Researcher: The target is a heavy-metal-associated domain-containing protein from Pseudomonadota, possibly just one domain of it, and the binder is an antibody Fv with heavy (HC) and light (LC) chains.

Target: MTDGAENKVTLKVEGMTCGHCVGRVQKALDAAPGVISAKVDLDSGTAEISYGAETDIAKLAEIVTESGYPAQAA

Starting Fv: VH: EVQLVQSGPELKKPGASVKVSCKASGYNSTLGEINWVRQAPGQGLEWMGWINDRTGKPTYADDFKGRFVFSLDTSVSTAYLQISSLKAEDTAVYYCERLDEESNWGQGTLVTVSS VL: DIQVTQSPSSLSASVGDRVTITCITSTDIYDFLNWYQQKPGKVPKLLISGASTLQPGVPSRFSGSGSGTDFTLTISSLQPEDVATYYCLQFYDLRDTFGQGTKVEIK

Folding the sequences together gives this model.
Amino acid sequence: MTDGAENKVTLKVEGMTCGHCVGRVQKALDAAPGVISAKVDLDSGTAEISYGAETDIAKLAEIVTESGYPAQAA
Amino acid sequence: EVQLVQSGPELKKPGASVKVSCKASGYNSTLGEINWVRQAPGQGLEWMGWINDRTGKPTYADDFKGRFVFSLDTSVSTAYLQISSLKAEDTAVYYCERLDEESNWGQGTLVTVSS
Amino acid sequence: DIQVTQSPSSLSASVGDRVTITCITSTDIYDFLNWYQQKPGKVPKLLISGASTLQPGVPSRFSGSGSGTDFTLTISSLQPEDVATYYCLQFYDLRDTFGQGTKVEIK
């Protein structure tokens, strides 16, 4: 089986109430090691992330939290 | 509607400290994300950094790491900017901006540093 | 280090003219750019968020466009009350950057 190399998680991100907040979270995830792609959504307050073996859910949540917006797996 | 009310103007000597307050008021007001912006006389806007009321963790622009400290007191819905070791070049109007679903600006606080 | 170059620094135009102000960034910032207006003696006001989203209460003659590195604020028909200095702000970097401002006057 060659599938399953890509992992996905949706983080619930608190305090994203404007586009400014979305940009900060998006930038943090774009720069994070192991992130393949990320889509930060203001309306739902979530970040949908595809990632590889270099990182994990806890590290991703920490990166977003350190950007100023507490995050956890949904 | 949320209103931000800042403390009044300050006249200080070099080497002193100042603490500017920015109080959110209005029905169900919270601080949210508070941005601090400086405008020296006759100059443009300069982003200093921000602080989030959920984490209390400040972020500073490079030029504002050191003598500038952001803090919050959520019990009274007030953000603070403290500037230590004041220099003449710190003379400016200091704005707070609450950036939540809407953008709200304080009226500005003039800090004048003069011998 | 994301640099923001705003142009022109100032302009003078007649009532009814189409006015265009540009901001160019040193790197791709997607659409993470805001436009602010500061009228003489007043506090700044957010006009447009996310490059193109017009804020409530802002007249429809204001519009924003662009993405990536090139951004434009347009006033389709300049009015006397539009005399102000306009600023863009990039917020893709964790540390935001204002453009230097564009002073708009009526001749």

Where is the site?

Modeller: It centres on the target helix carrying His20, Arg24 and Lys27, with neighbouring loops around Thr17, Leu42 and Tyr69. Numbering is sequential along each chain. Every structure and outcome here is a computed prediction, with no experimental measurement behind it. Each mutant is compared with the template, the best design so far.

Researcher: What do LC D93G and L94P do in CDR-L3?

Modeller: Predicted affinity rises sharply, and this mutant becomes the template. LC Asp93 only grazes target Lys27, whereas glycine's backbone hydrogen-bonds to Gly23 and Arg24. LC Pro94 replaces leucine's packing against Arg24 with a backbone hydrogen bond. The loop probably sits closer to the helix, although HC Glu33 loses its bond to target His20.

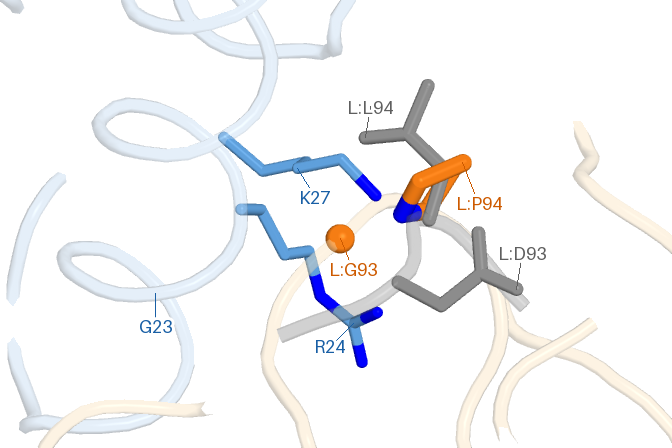
LC D93G and L94P by target Gly23, Arg24 and Lys27, with old side chains gray, new ones orange and target residues blue. In every panel, a dashed line is a polar contact in that particular model; the description keeps to bonds found in a majority of the models.

Researcher: And HC E33Q and W50L with LC D96W?

Modeller: Predicted binding is much weaker, with no reliable pose. In the template, HC Glu33 and LC Asp96 form salt bridges with target Arg24, while HC Trp50 lies against it. Removing both charges and the ring plausibly leaves that arginine without partners.

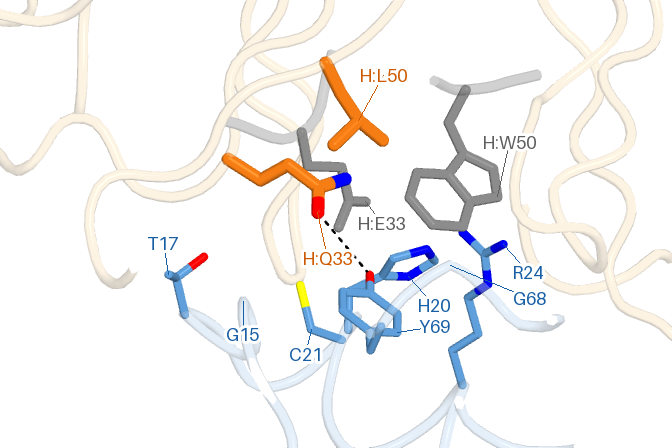
HC E33Q and W50L near target His20, Arg24 and Tyr69.

Researcher: What about HC L99I with LC F91A and Y92F?

Modeller: Predicted affinity is lower. HC Ile99 keeps target His20 and adds Cys18, but the small LC Ala91 gives up Gly19. LC Phe92 still rests on the helix, yet lacks tyrosine's hydroxyl for bonding to target Asp30. Either loss could matter.

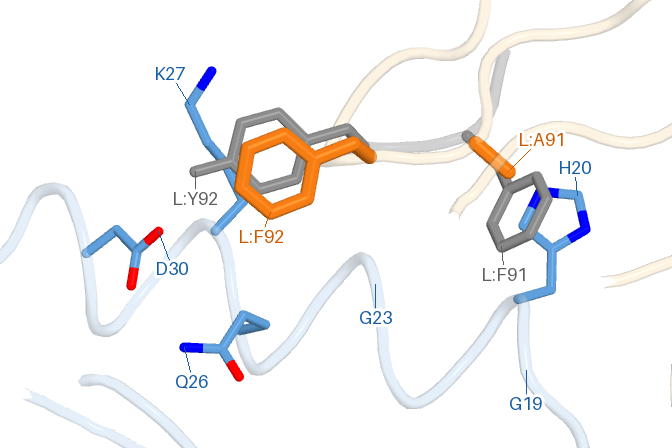
LC Y92F and F91A beside target Gly19, His20, Lys27 and Asp30.

Researcher: Suppose we pair LC Y92I with P94R?

Modeller: Predicted affinity falls steeply. LC Ile92 retains target Lys27 but loses Gln26 and the hydrogen bond to Asp30. LC Arg94 keeps the backbone bond to target Arg24, though it brings a positive charge near that arginine, which may also cost something.

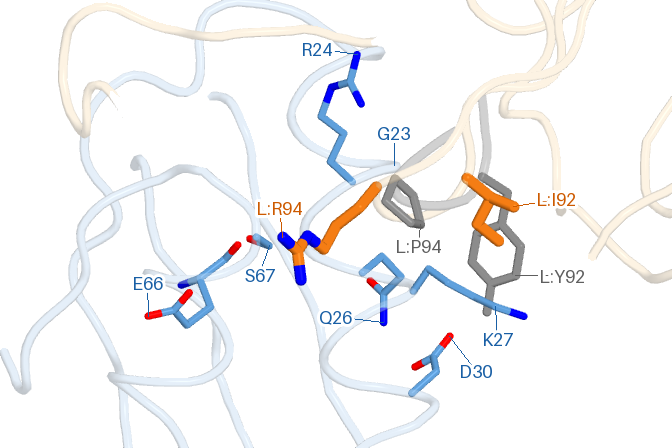
LC Y92I and P94R with target Arg24, Gln26, Lys27 and Asp30.

Researcher: And LC Y92R with P94A?

Modeller: Predicted affinity decreases greatly, and the complex is too uncertain to read. Arginine would replace the ring lying on target Gln26 and Lys27 with a charge like the lysine's, and alanine may loosen a loop that proline stiffens.

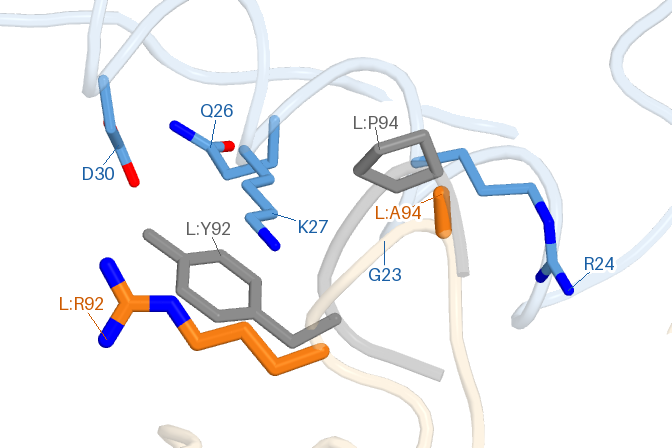
LC Y92R and P94A near target Arg24, Gln26 and Lys27.

Researcher: How do HC G32L and E33D fare with LC P94D?

Modeller: Predicted binding is stronger, so the template takes all three. In CDR-H1, Leu32 reaches target Thr17, where glycine has no lasting contact, and Asp33 preserves the Arg24 salt bridge and Tyr69 hydrogen bond. HC Arg54 gains a bond to the target Gly68 backbone. These gains may outweigh the losses, which include HC Asn35's bond to Arg24 and the backbone bond from LC position 94, now only brushing that arginine.

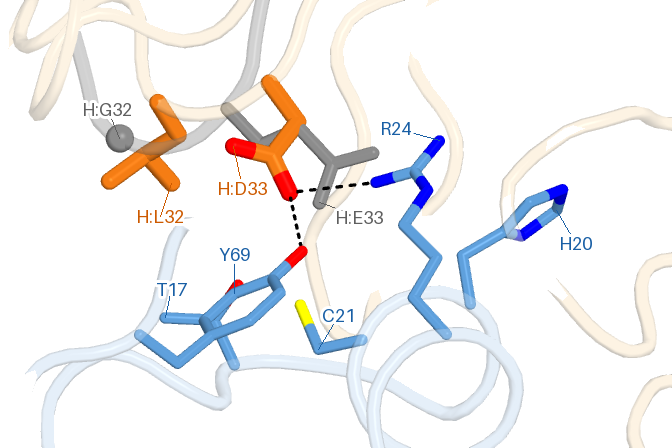
HC E33D and G32L with target Thr17, Arg24 and Tyr69.

Researcher: What happens with HC R54T plus LC F91I and R95T?

Modeller: Predicted affinity is essentially unchanged, and the template stays. HC Thr54 drops arginine's contacts with target Gly68 and Tyr69, and HC Asp33 loses its salt bridge, while HC Glu101 gains Leu42. LC Ile91 covers Gly19 and His20 as phenylalanine does, and neither residue at LC 95 engages the target. Gains and losses may cancel.

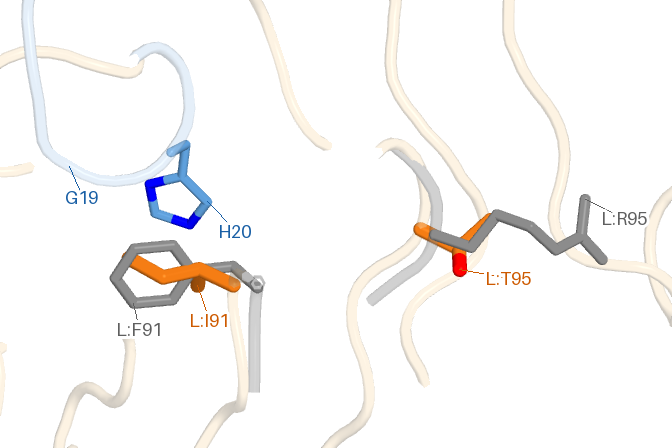
LC F91I and R95T, with target Gly19 and His20.

Researcher: And LC F91I alongside LC Y30L?

Modeller: Predicted affinity increases, making this the new template. LC Ile91 again covers target Gly19 and His20. In CDR-L1, Leu30 keeps target Gln26 but forfeits tyrosine's hydrogen bond to target Asp30. HC Glu101 again picks up Leu42. The contacts don't clearly explain the gain.

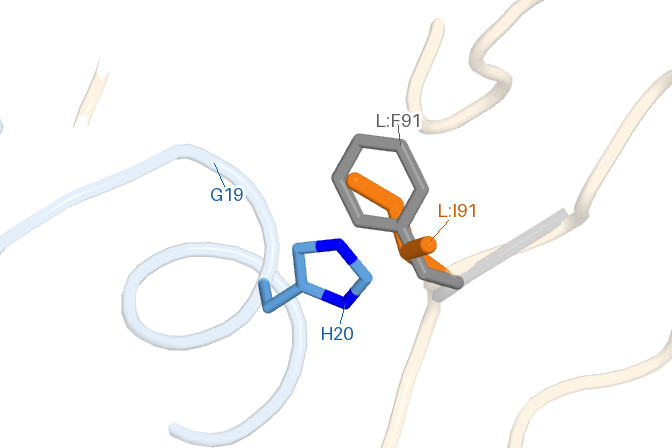
LC F91I against target Gly19 and His20.

Researcher: What comes of LC F32Q and G93W?

Modeller: Predicted binding is far weaker, without a dependable pose. The template's LC Phe32 lies across target Val22, Gly23 and Gln26, a patch that polar glutamine would probably cover poorly. Tryptophan may also crowd the spot where LC Gly93 meets target Gly23 backbone to backbone.

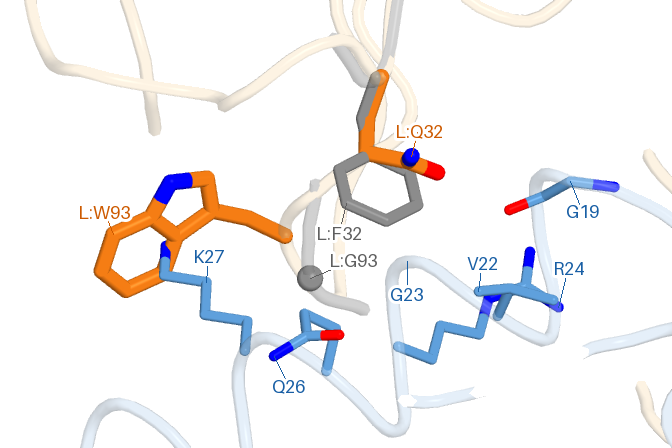
LC F32Q and G93W laid onto the template's pose, by target Val22, Gly23 and Gln26.

Researcher: How about HC L32T with LC F32H?

Modeller: Predicted affinity is much lower. HC Thr32 no longer holds target Thr17, and HC Glu101 loses Leu42. LC His32 touches the same residues as phenylalanine, but its more polar ring may suit them less well.

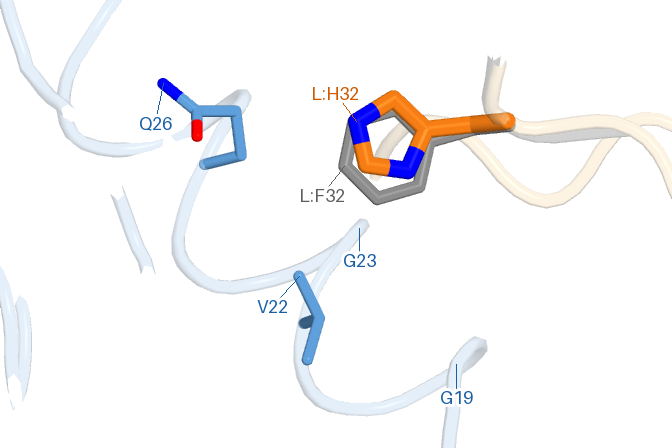
LC F32H over target Val22, Gly23 and Gln26.

Researcher: And HC L99M with LC G93K?

Modeller: Predicted affinity falls a long way, and no trustworthy pose emerges. In the template, Leu99 of CDR-H3 sits against target His20 and bonds to Thr17 through its backbone. Flexible methionine might fit less snugly, while lysine puts bulk and positive charge where LC Gly93 approaches the helix.

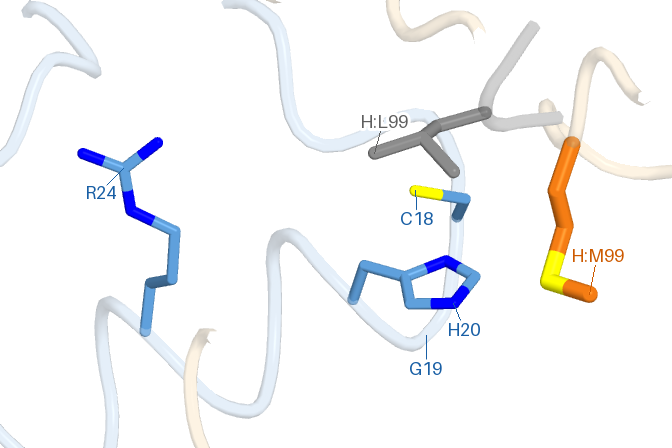
HC L99M near target Cys18, Gly19 and His20.

Researcher: What about HC K57E and E101K with LC D94E?

Modeller: Predicted binding is considerably weaker. HC Lys101 turns a like-charge encounter with target Asp43 into a salt bridge and keeps Leu42, but loses the backbone hydrogen bond with Thr17. HC 57 remains out of contact, and LC 94 still just skims Arg24. The backbone bond may be worth more than the new charge pair, though no mutation is isolated.

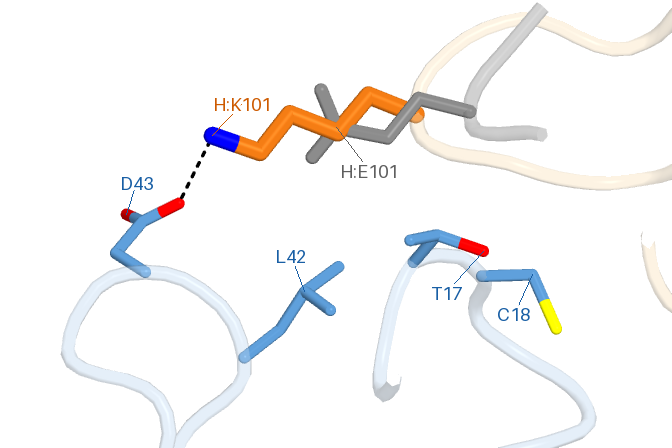
HC E101K with target Thr17, Leu42 and Asp43.

Researcher: What if HC L32F and L99F join LC G93L?

Modeller: Predicted affinity decreases markedly, leaving the binding mode unresolved. All three add bulk where the template already meets the target, at Thr17, His20 and Gly23, so crowding is a reasonable guess.

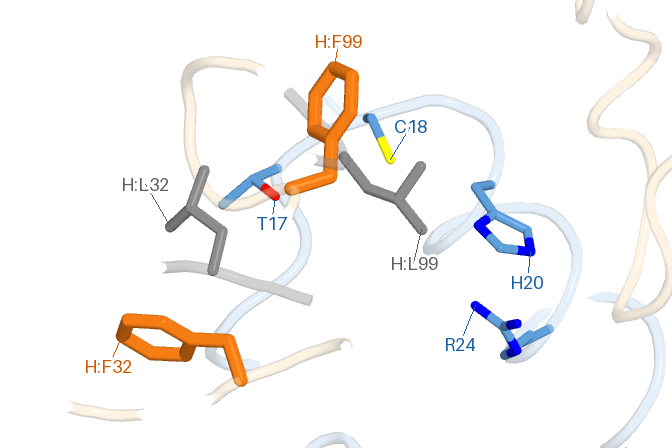
HC L99F and L32F near target Thr17 and His20.

Researcher: And HC L32M and E101G with LC Y92Q?

Modeller: Predicted affinity is far lower, with no credible pose to inspect. Methionine alters the contact with target Thr17, glycine removes the side chain beside Leu42, and glutamine removes the ring on Gln26 and Lys27. Their separate effects are unknown.

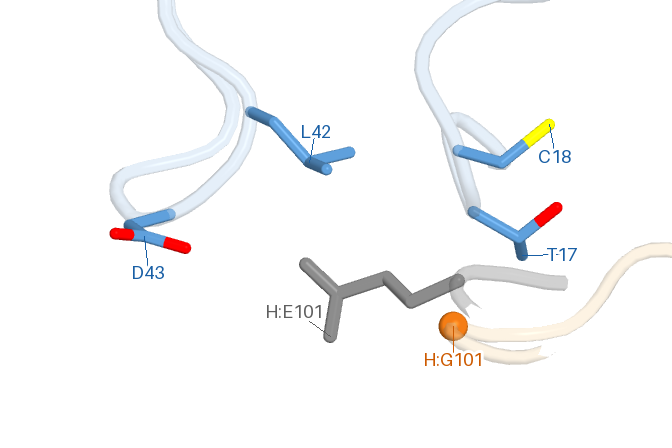
HC E101G laid onto the template's pose, near target Thr17, Leu42 and Asp43.

Researcher: What do HC W50A and D100Q do?

Modeller: Predicted affinity falls heavily. In CDR-H2, Ala50 cannot reach target Arg24 as tryptophan does, and HC Glu101 loses Leu42, though LC Asp94 moves against Arg24. HC 100 only grazes Thr17 and Cys18 either way, so the missing ring is the likelier cause.

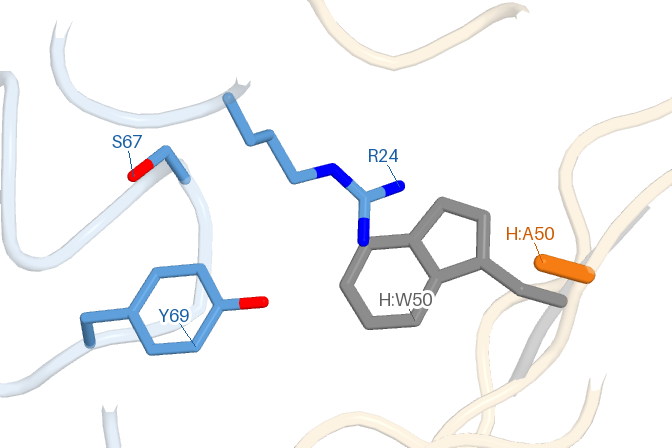
HC W50A near target Arg24 and Tyr69.

Researcher: Which design is best overall?

Modeller: The template carrying HC G32L and E33D with LC Y30L, F91I, D93G and L94D. Its predicted binding is much stronger than the starting Fv's, and its modelled interface is confident.

Final Fv: VH: EVQLVQSGPELKKPGASVKVSCKASGYNSTLLDINWVRQAPGQGLEWMGWINDRTGKPTYADDFKGRFVFSLDTSVSTAYLQISSLKAEDTAVYYCERLDEESNWGQGTLVTVSS VL: DIQVTQSPSSLSASVGDRVTITCITSTDILDFLNWYQQKPGKVPKLLISGASTLQPGVPSRFSGSGSGTDFTLTISSLQPEDVATYYCLQIYGDRDTFGQGTKVEIK

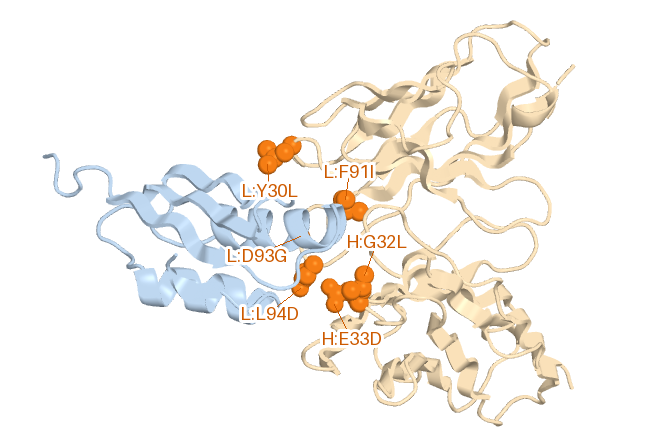
The final complex, target pale blue and binder pale orange, with side chains that differ from the start as orange spheres.

Researcher: So what does this target want from a binder?

Modeller: Since the mutations come in groups, single positions are inferences. The predictions favor an acid at HC 33 and tryptophan at HC 50 for target Arg24, with LC Asp96 bonding to His20. They favor medium hydrophobic side chains around Thr17, Gly19 and His20: leucine at HC 32 and 99, and isoleucine or phenylalanine at LC 91. Along the helix they favor LC Phe32, LC Tyr92 with its hydroxyl reaching target Asp30, and LC Gly93 for close backbone contact.

They disfavor bulk at LC 93, polar replacements for LC Phe32, and removing the rings at HC 50 or LC 92. A new salt bridge also appears to be a poor trade for HC Glu101's backbone bond with target Thr17.